Side-chain swaps in a minibinder against nitrogen regulation protein NR(I)

The target, from Symmachiella dynata NR(I): MSMKPFCDRADTLIANYNTQHTVLIIDDDPDITLCLEMVLANYDVNVIRDYGGHFGAWDAAQNTPDVIITDIAMPNGDGQLVLQSVKSEQQTADIPVLVLTGQRDESLASQLRQLGAACILYKPVHYQSLLNEILKHVPLRKLHGAMANSNRT

The starting 64-residue minibinder: SEEQKEIVREIIRNLRRSIYHLARFGKREQKEKGLSEEEFEIIMDTLDALSEAKFNFQKLLAAL

Predicted complex (target, then binder):
Amino acid sequence: MSMKPFCDRADTLIANYNTQHTVLIIDDDPDITLCLEMVLANYDVNVIRDYGGHFGAWDAAQNTPDVIITDIAMPNGDGQLVLQSVKSEQQTADIPVLVLTGQRDESLASQLRQLGAACILYKPVHYQSLLNEILKHVPLRKLHGAMANSNRT
Amino acid sequence: SEEQKEIVREIIRNLRRSIYHLARFGKREQKEKGLSEEEFEIIMDTLDALSEAKFNFQKLLAAL
């Protein structure tokens, strides 16, 4: 059974306008990816989670997400790889990359902006603030409580 | 001391466990039933508070 999560055949008539968006989250801390996925559950969005920069860069190229959220302080030292890879390839260079970091270092921040980071956010993460930042870059459609009707509709 | 560090590690483990269960509960409830605006906000604010607490205890552990 083919499952296009959040995309079905009924939406093909407006495919040019992309009715469902994809968010890629790259962070080695599963609490961050899980919490952000929960926050995004209120929206019509496909979420891809990666826990390392090499897999994250691969998924960015394969899935061309609408926004990438990446940590740069991952264990293999590959956090900047995602930003560098995405910005160096024509098919992904326009994807906004939001960087999460626990490192309050102006030299690092300047370097990340030069590499093309759309925004730099500092840990500890405030998930409402992160959501608001994502919404500036991707017009996610908020899901109304589909189950608020007493029957599945 | 190592005893102090172990106490702090246990606190961090409990915070991670709470974050895990609350985030999965929130995602499941939203998917299956939908959350009211109030319910969603409470869950989000609680996840923020737990995550901040975990971050602060991680800093404490590093300082010990």

Two binder helices lie across the site. Its hydrophobic middle includes target Leu34, Cys35, Met38, Val39 and Tyr127, bordered by acidic Asp29, Asp31 and Glu37 and a loop carrying Lys123 and Pro124. All structures and binding outcomes here are computed predictions, not measurements. Each variant makes swaps in the baseline, the best binder so far.

The first variant combines p.Lys27Asp and p.Lys54Ser. Lys27 pairs with target Glu37 and rests on Met38, while Lys54 forms salt bridges to target Asp29 and Asp31. The predicted outcome is a less stable complex. No reliable pose emerges, but removing positive charge beside acidic residues is a plausible cost.

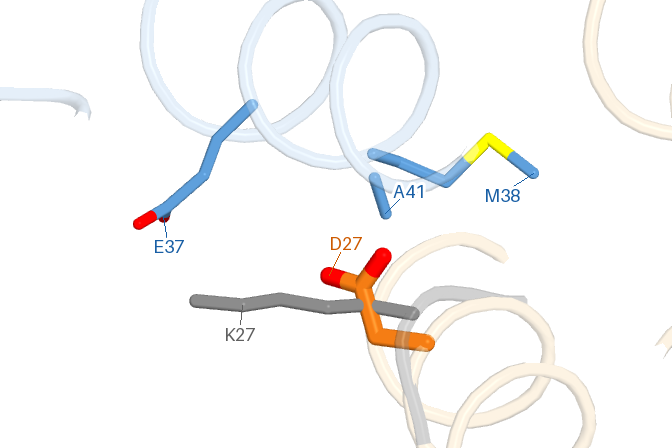
Swap p.Lys27Asp overlaid on the baseline pose, with the old side chain gray, the new one orange, and target Glu37, Met38 and Ala41 blue. These views use one predicted model apiece and draw its polar contacts as dashes; a bond that most other predictions lack is treated as absent in the text.

Next come p.Arg16Thr, p.Lys54Arg and p.Phe55Gln. Arg16 and Lys54 both pair with target Asp31, and Phe55 lies against target Lys123 and Pro124. Following these swaps, the complex shows greatly impaired predicted binding. Its geometry is uncertain. Arginine preserves the charge at position 54, so the lost ring or the Arg16 salt bridge may matter more.

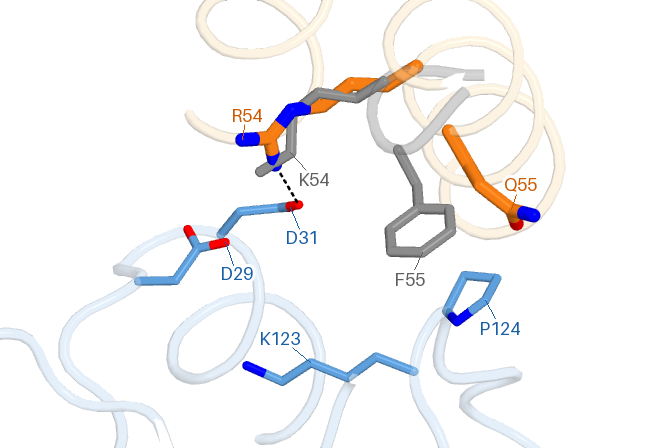
Swaps p.Phe55Gln and p.Lys54Arg with target Asp29, Asp31, Lys123 and Pro124.

The pair p.Ser51Thr and p.Phe55Glu alters a serine grazing target Cys35 and Tyr127, along with that same ring. It is worth a look because it sharply impairs modelled binding. The new contacts are unresolved, though a carboxylate seems a poor partner for the target's nonpolar Pro124.

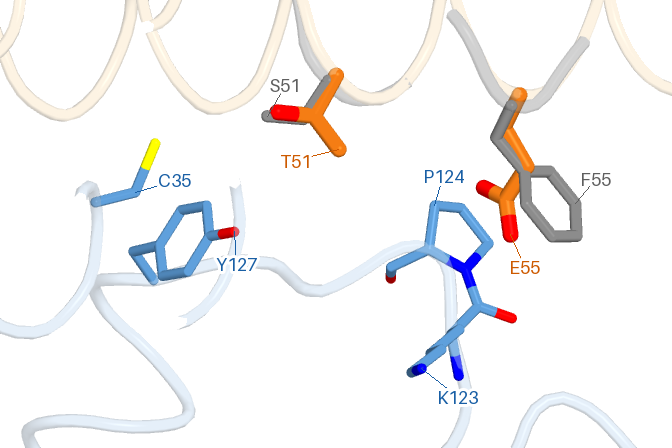
Swaps p.Phe55Glu and p.Ser51Thr on the baseline pose, with target Cys35, Lys123, Pro124 and Tyr127.

With p.Lys27Trp and p.Lys54His, rings replace the lysines that pair with the target's acids. Incorporating them is expected to reduce affinity. The binder cannot be placed reliably, but histidine, shorter than lysine and mostly neutral, probably serves target Asp29 and Asp31 less well.

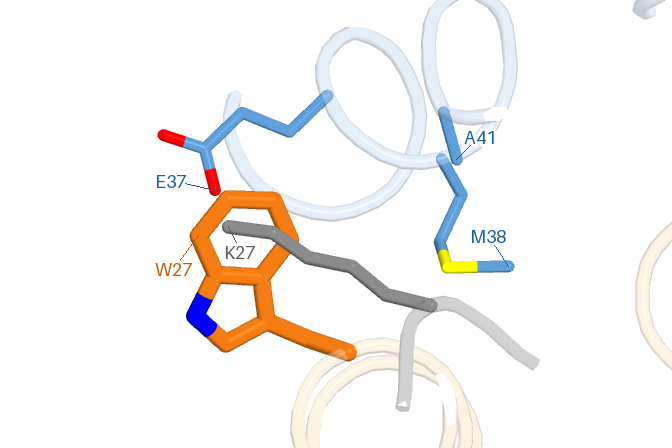
Swap p.Lys27Trp with target Glu37, Met38 and Ala41.

Swaps p.Ala23Val and p.Ser51Phe enlarge an alanine touching target Leu34 and the serine near target Cys35. Introduced into this binder, they have essentially no effect on predicted binding. Val23 still meets Leu34, and Phe51 reaches target Asp31, Ile32 and Cys35. The binder shifts, bringing its Met44 onto target Met38 while its Lys27 and Gln30 lose packing, so gains and losses may cancel. The starting design remains the baseline.

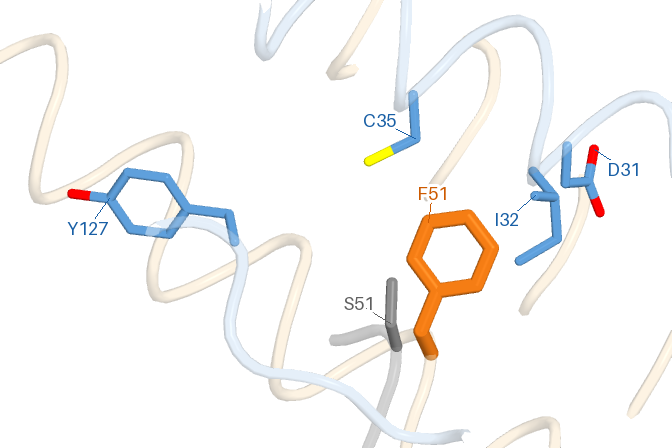
Swap p.Ser51Phe with target Asp31, Ile32, Cys35 and Tyr127.

Another variant joins p.Lys27Arg, at the salt bridge to target Glu37, with p.Phe55Glu, against target Lys123 and Pro124. The likely effect is much weaker predicted binding. There is no dependable structure, but arginine is a conservative replacement, and suspicion again falls on losing Phe55.

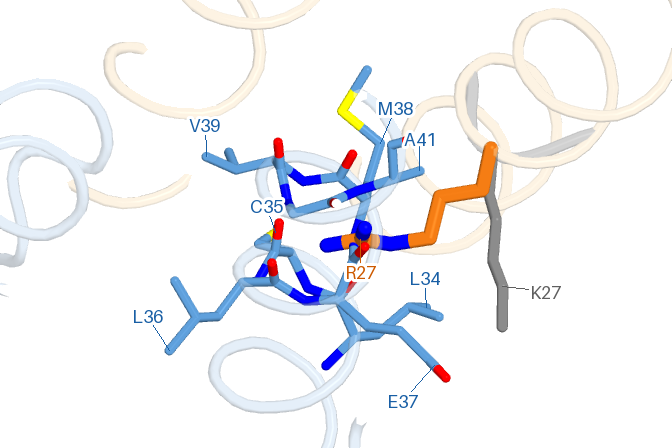
Swap p.Lys27Arg on the baseline pose, with target residues Leu34 through Ala41.

Now p.Ala23Tyr, p.Gln30Glu and p.Met44Tyr come together. Ala23 touches target Leu34, Gln30 hydrogen-bonds to target Asn42, and Met44 nestles against target Val39, Tyr127 and Gln128. The computed outcome is a strongly destabilized complex with no clear pose. Rigid tyrosines may crowd the interface, although the added charge could also contribute.

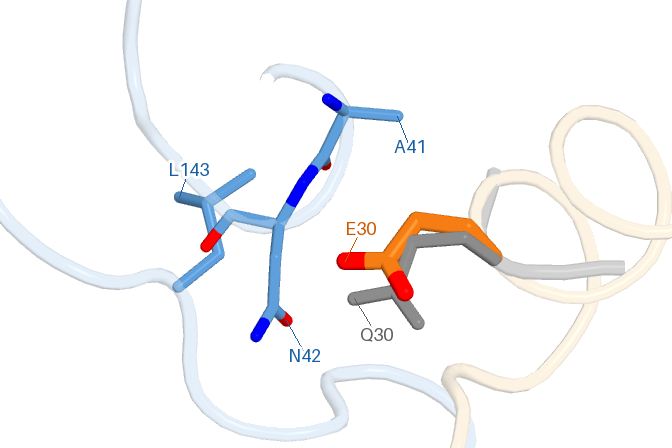
Swap p.Gln30Glu on the baseline pose, with target Ala41, Asn42 and Leu143.

Swaps p.Arg16Met and p.Gly34Phe change the arginine paired with target Asp31 and a loop glycine brushing target Gly145. Afterward, the complex shows severely impaired modelled binding. Contacts cannot be assigned, but methionine offers aspartate no polar partner, and phenylalanine may strain a turn that suits glycine.

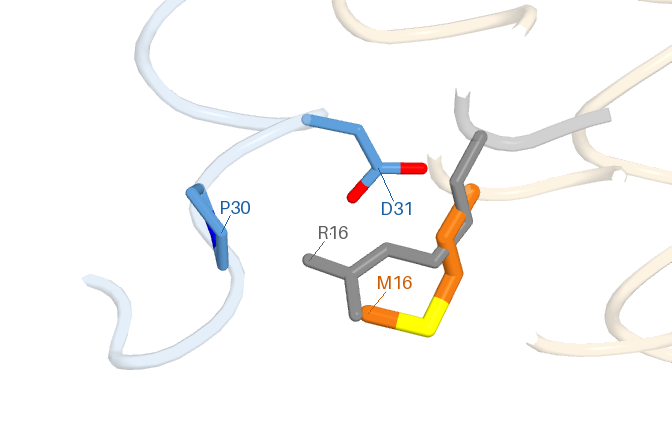
Swap p.Arg16Met with target Pro30 and Asp31.

In p.Ala23Lys with p.Asp48Glu, both side chains lengthen. Ala23 sits on target Leu34, while Asp48 meets target His126 and hydrogen-bonds to the Tyr127 backbone. The pair merits attention because it greatly impairs predicted binding. Without a trustworthy pose, one guess is that lysine brings too much charge and bulk to a hydrophobic contact.

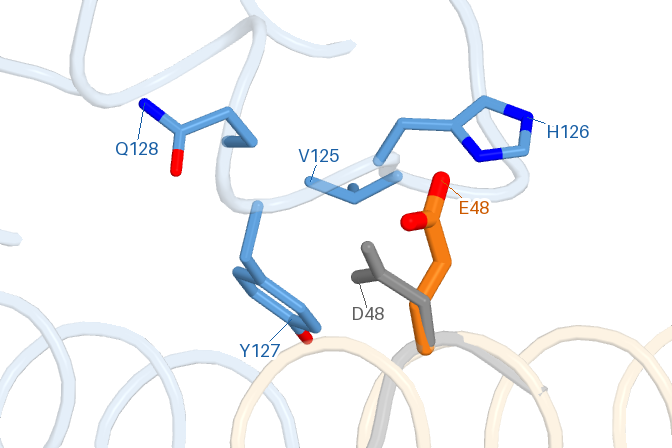
Swap p.Asp48Glu on the baseline pose, with target Val125, His126, Tyr127 and Gln128.

Still on the starting design, p.Gln30Ile and p.Lys33Asp replace the glutamine against target Ala41 and Asn42 and a lysine skimming target Met147. Incorporating them is expected to boost affinity, and this becomes the baseline. Ile30 keeps the packing without the hydrogen bond, while Asp33 has no lasting target contact. Nonpolar packing may suit position 30, though neither swap is tested alone.

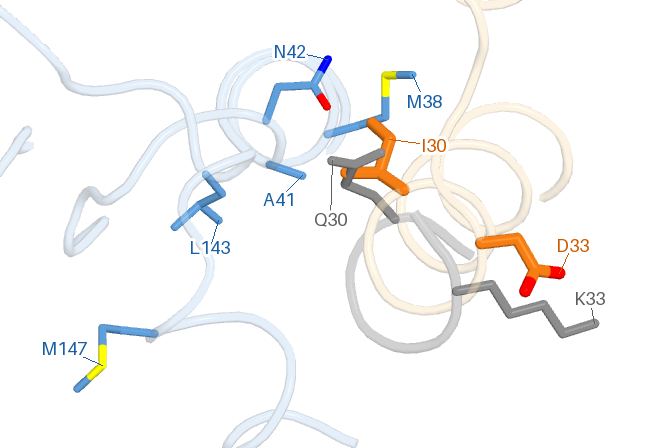
Swaps p.Gln30Ile and p.Lys33Asp with target Met38, Ala41, Asn42, Leu143 and Met147.

Next, p.Arg16His and p.Ser51Thr revisit the salt bridge to target Asp31 and a serine now grazing target Pro124 and Tyr127. Introduced here, they improve predicted binding, and both carry forward. His16 rests on Asp31 and hydrogen-bonds to it. Thr51 does likewise with Tyr127, which binder Leu47 now also touches. Combining packing with hydrogen bonding may explain the gain, which also suggests that p.Phe55Glu was the liability when paired with Thr51 earlier.

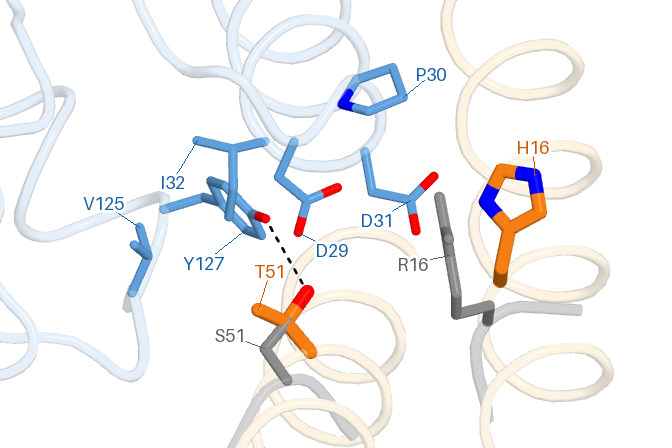
Swaps p.Arg16His and p.Ser51Thr with target Asp29, Pro30, Asp31, Ile32, Val125 and Tyr127.

Swaps p.Gly26Leu and p.Asp33Ser alter light contacts: Gly26 with target Met38, and Asp33, in this baseline, with target Met147, Ala148 and Arg152. The expected effect is far weaker binding. The arrangement is unresolved, but leucine may not fit where glycine lets Met38 approach.

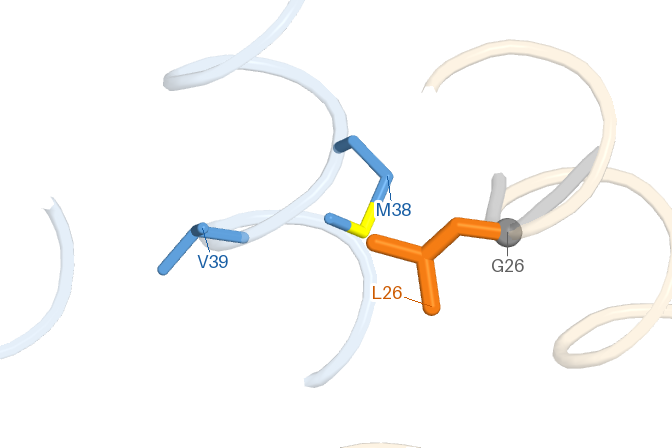
Swap p.Gly26Leu on the baseline pose, with target Met38 and Val39.

A further variant carries p.Ile19Ala, p.Leu35Val and p.Phe40Tyr. Ile19 leans on target Asp31, Leu35 brushes target Arg152, and Phe40 covers target Met38 and Val39. The predicted outcome is a much less stable complex, with no settled pose. Alanine may leave a gap, and tyrosine may push a hydroxyl into nonpolar surroundings.

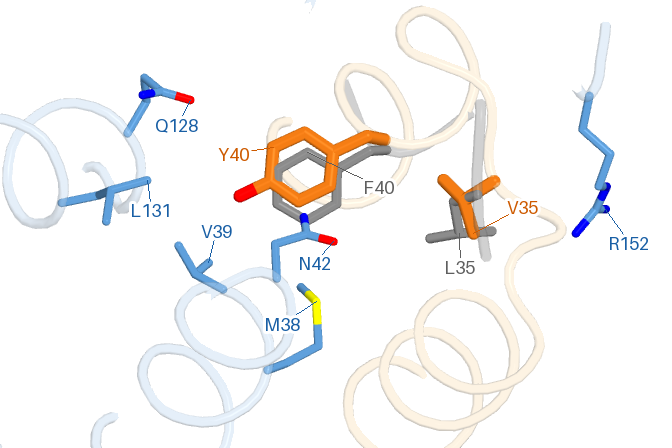
Swaps p.Phe40Tyr and p.Leu35Val on the baseline pose, with target Met38, Val39, Asn42, Gln128, Leu131 and Arg152.

Swaps p.Tyr20Gly, p.Gly26Thr and p.Phe40Arg replace a tyrosine on target Leu34, the glycine near target Met38 and the ring over target Met38 and Val39. Following them, computed binding is heavily impaired. The contacts are unknown, but arginine could bury a charge, and a new glycine could loosen the first helix.

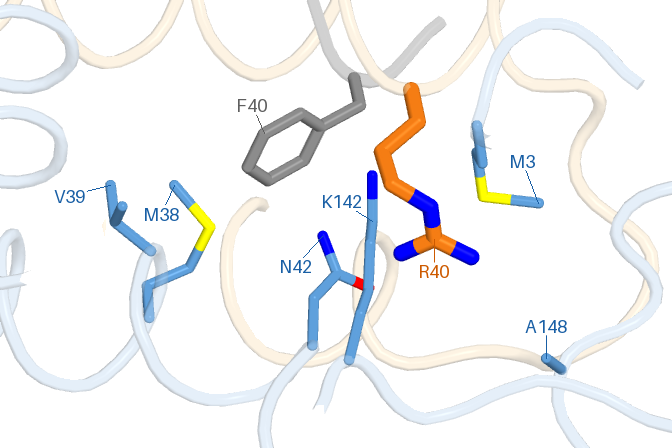
Swap p.Phe40Arg on the baseline pose, with target Met3, Met38, Val39, Asn42, Lys142 and Ala148.

Then come p.Lys27Tyr, p.Leu35Ile and p.Asp48Gly. Lys27 pairs with target Glu37, Leu35 skims target Arg152, and Asp48 bonds to the target's Tyr127 backbone. The trio deserves a look because it improves predicted binding, becoming the baseline. Tyr27 spreads over target Glu37, Met38 and Ala41, while Ile35 and Gly48 make only glancing contacts. Binder Phe40 and Ile43 gain packing on target Asn42 and Met38 respectively, although binder Thr51 loses its hydrogen bond and Ala23 leaves target Cys35. Broader packing plausibly outweighs the lost polar bonds. The earlier Trp27 may have been too bulky, or let down by the accompanying loss of Lys54.

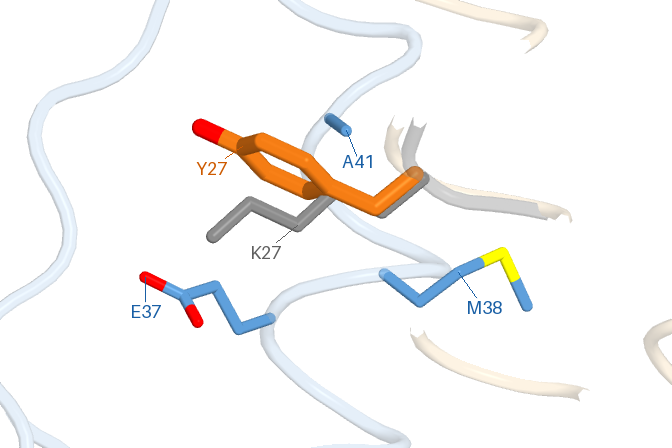
Swap p.Lys27Tyr with target Glu37, Met38 and Ala41.

Swaps p.Tyr20Gln, p.Ile35Val and p.Glu37Asn change the tyrosine on target Leu34, an isoleucine grazing target Asn42, and the binder's own Glu37, which currently lacks a steady partner. Incorporating them is predicted to boost affinity, and all are kept. Gln20 hydrogen-bonds to target Asp31 and Asn37 to target Lys142, while Val35 just reaches target Ala146. The new polar bonds are a reasonable explanation.

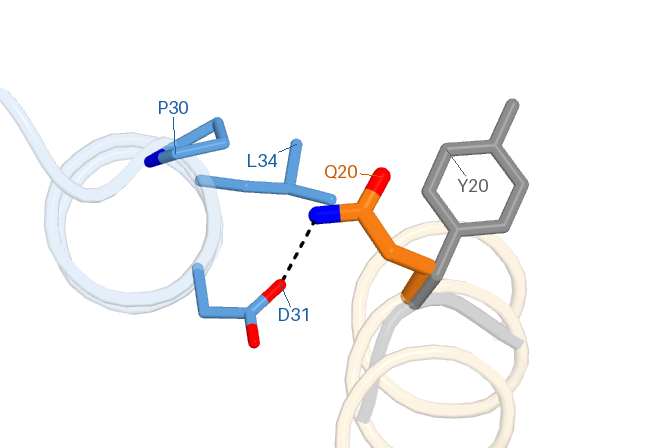
Swap p.Tyr20Gln with target Pro30, Asp31 and Leu34.

That variant is the best overall, with far better predicted binding than the start. It carries p.Arg16His, p.Tyr20Gln, p.Lys27Tyr, p.Gln30Ile, p.Lys33Asp, p.Leu35Val, p.Glu37Asn, p.Asp48Gly and p.Ser51Thr.

Its sequence: SEEQKEIVREIIRNLHRSIQHLARFGYREIKEDGVSNEEFEIIMDTLGALTEAKFNFQKLLAAL

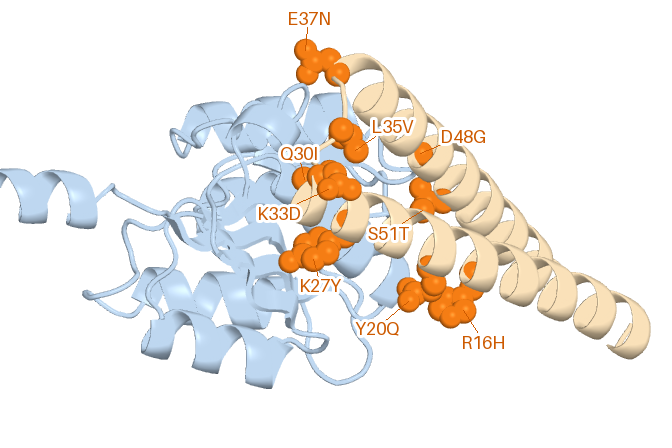
The whole final complex, with the target pale blue, the binder pale orange, and side chains that differ from the start as orange spheres.

The predictions favor a binder that covers the target's hydrophobic middle and adjoining Ala41 with nonpolar or aromatic side chains: Tyr27, Ile30, Phe40, Ile43, Met44 and Leu47, plus Thr51 against target Tyr127 and Phe55 against target Pro124. At target Asp31 they favor hydrogen-bond donors at binder positions 16 and 20, packing from Ile19, and Lys54, which also bridges to target Asp29. Binder Asn37 supplies a polar partner for target Lys142.

They disfavor polar replacements for binder Phe40 or Phe55, loss of Lys54, large residues at position 23 and added bulk at Gly26. Because the swaps always come in groups, each of these preferences remains an inference.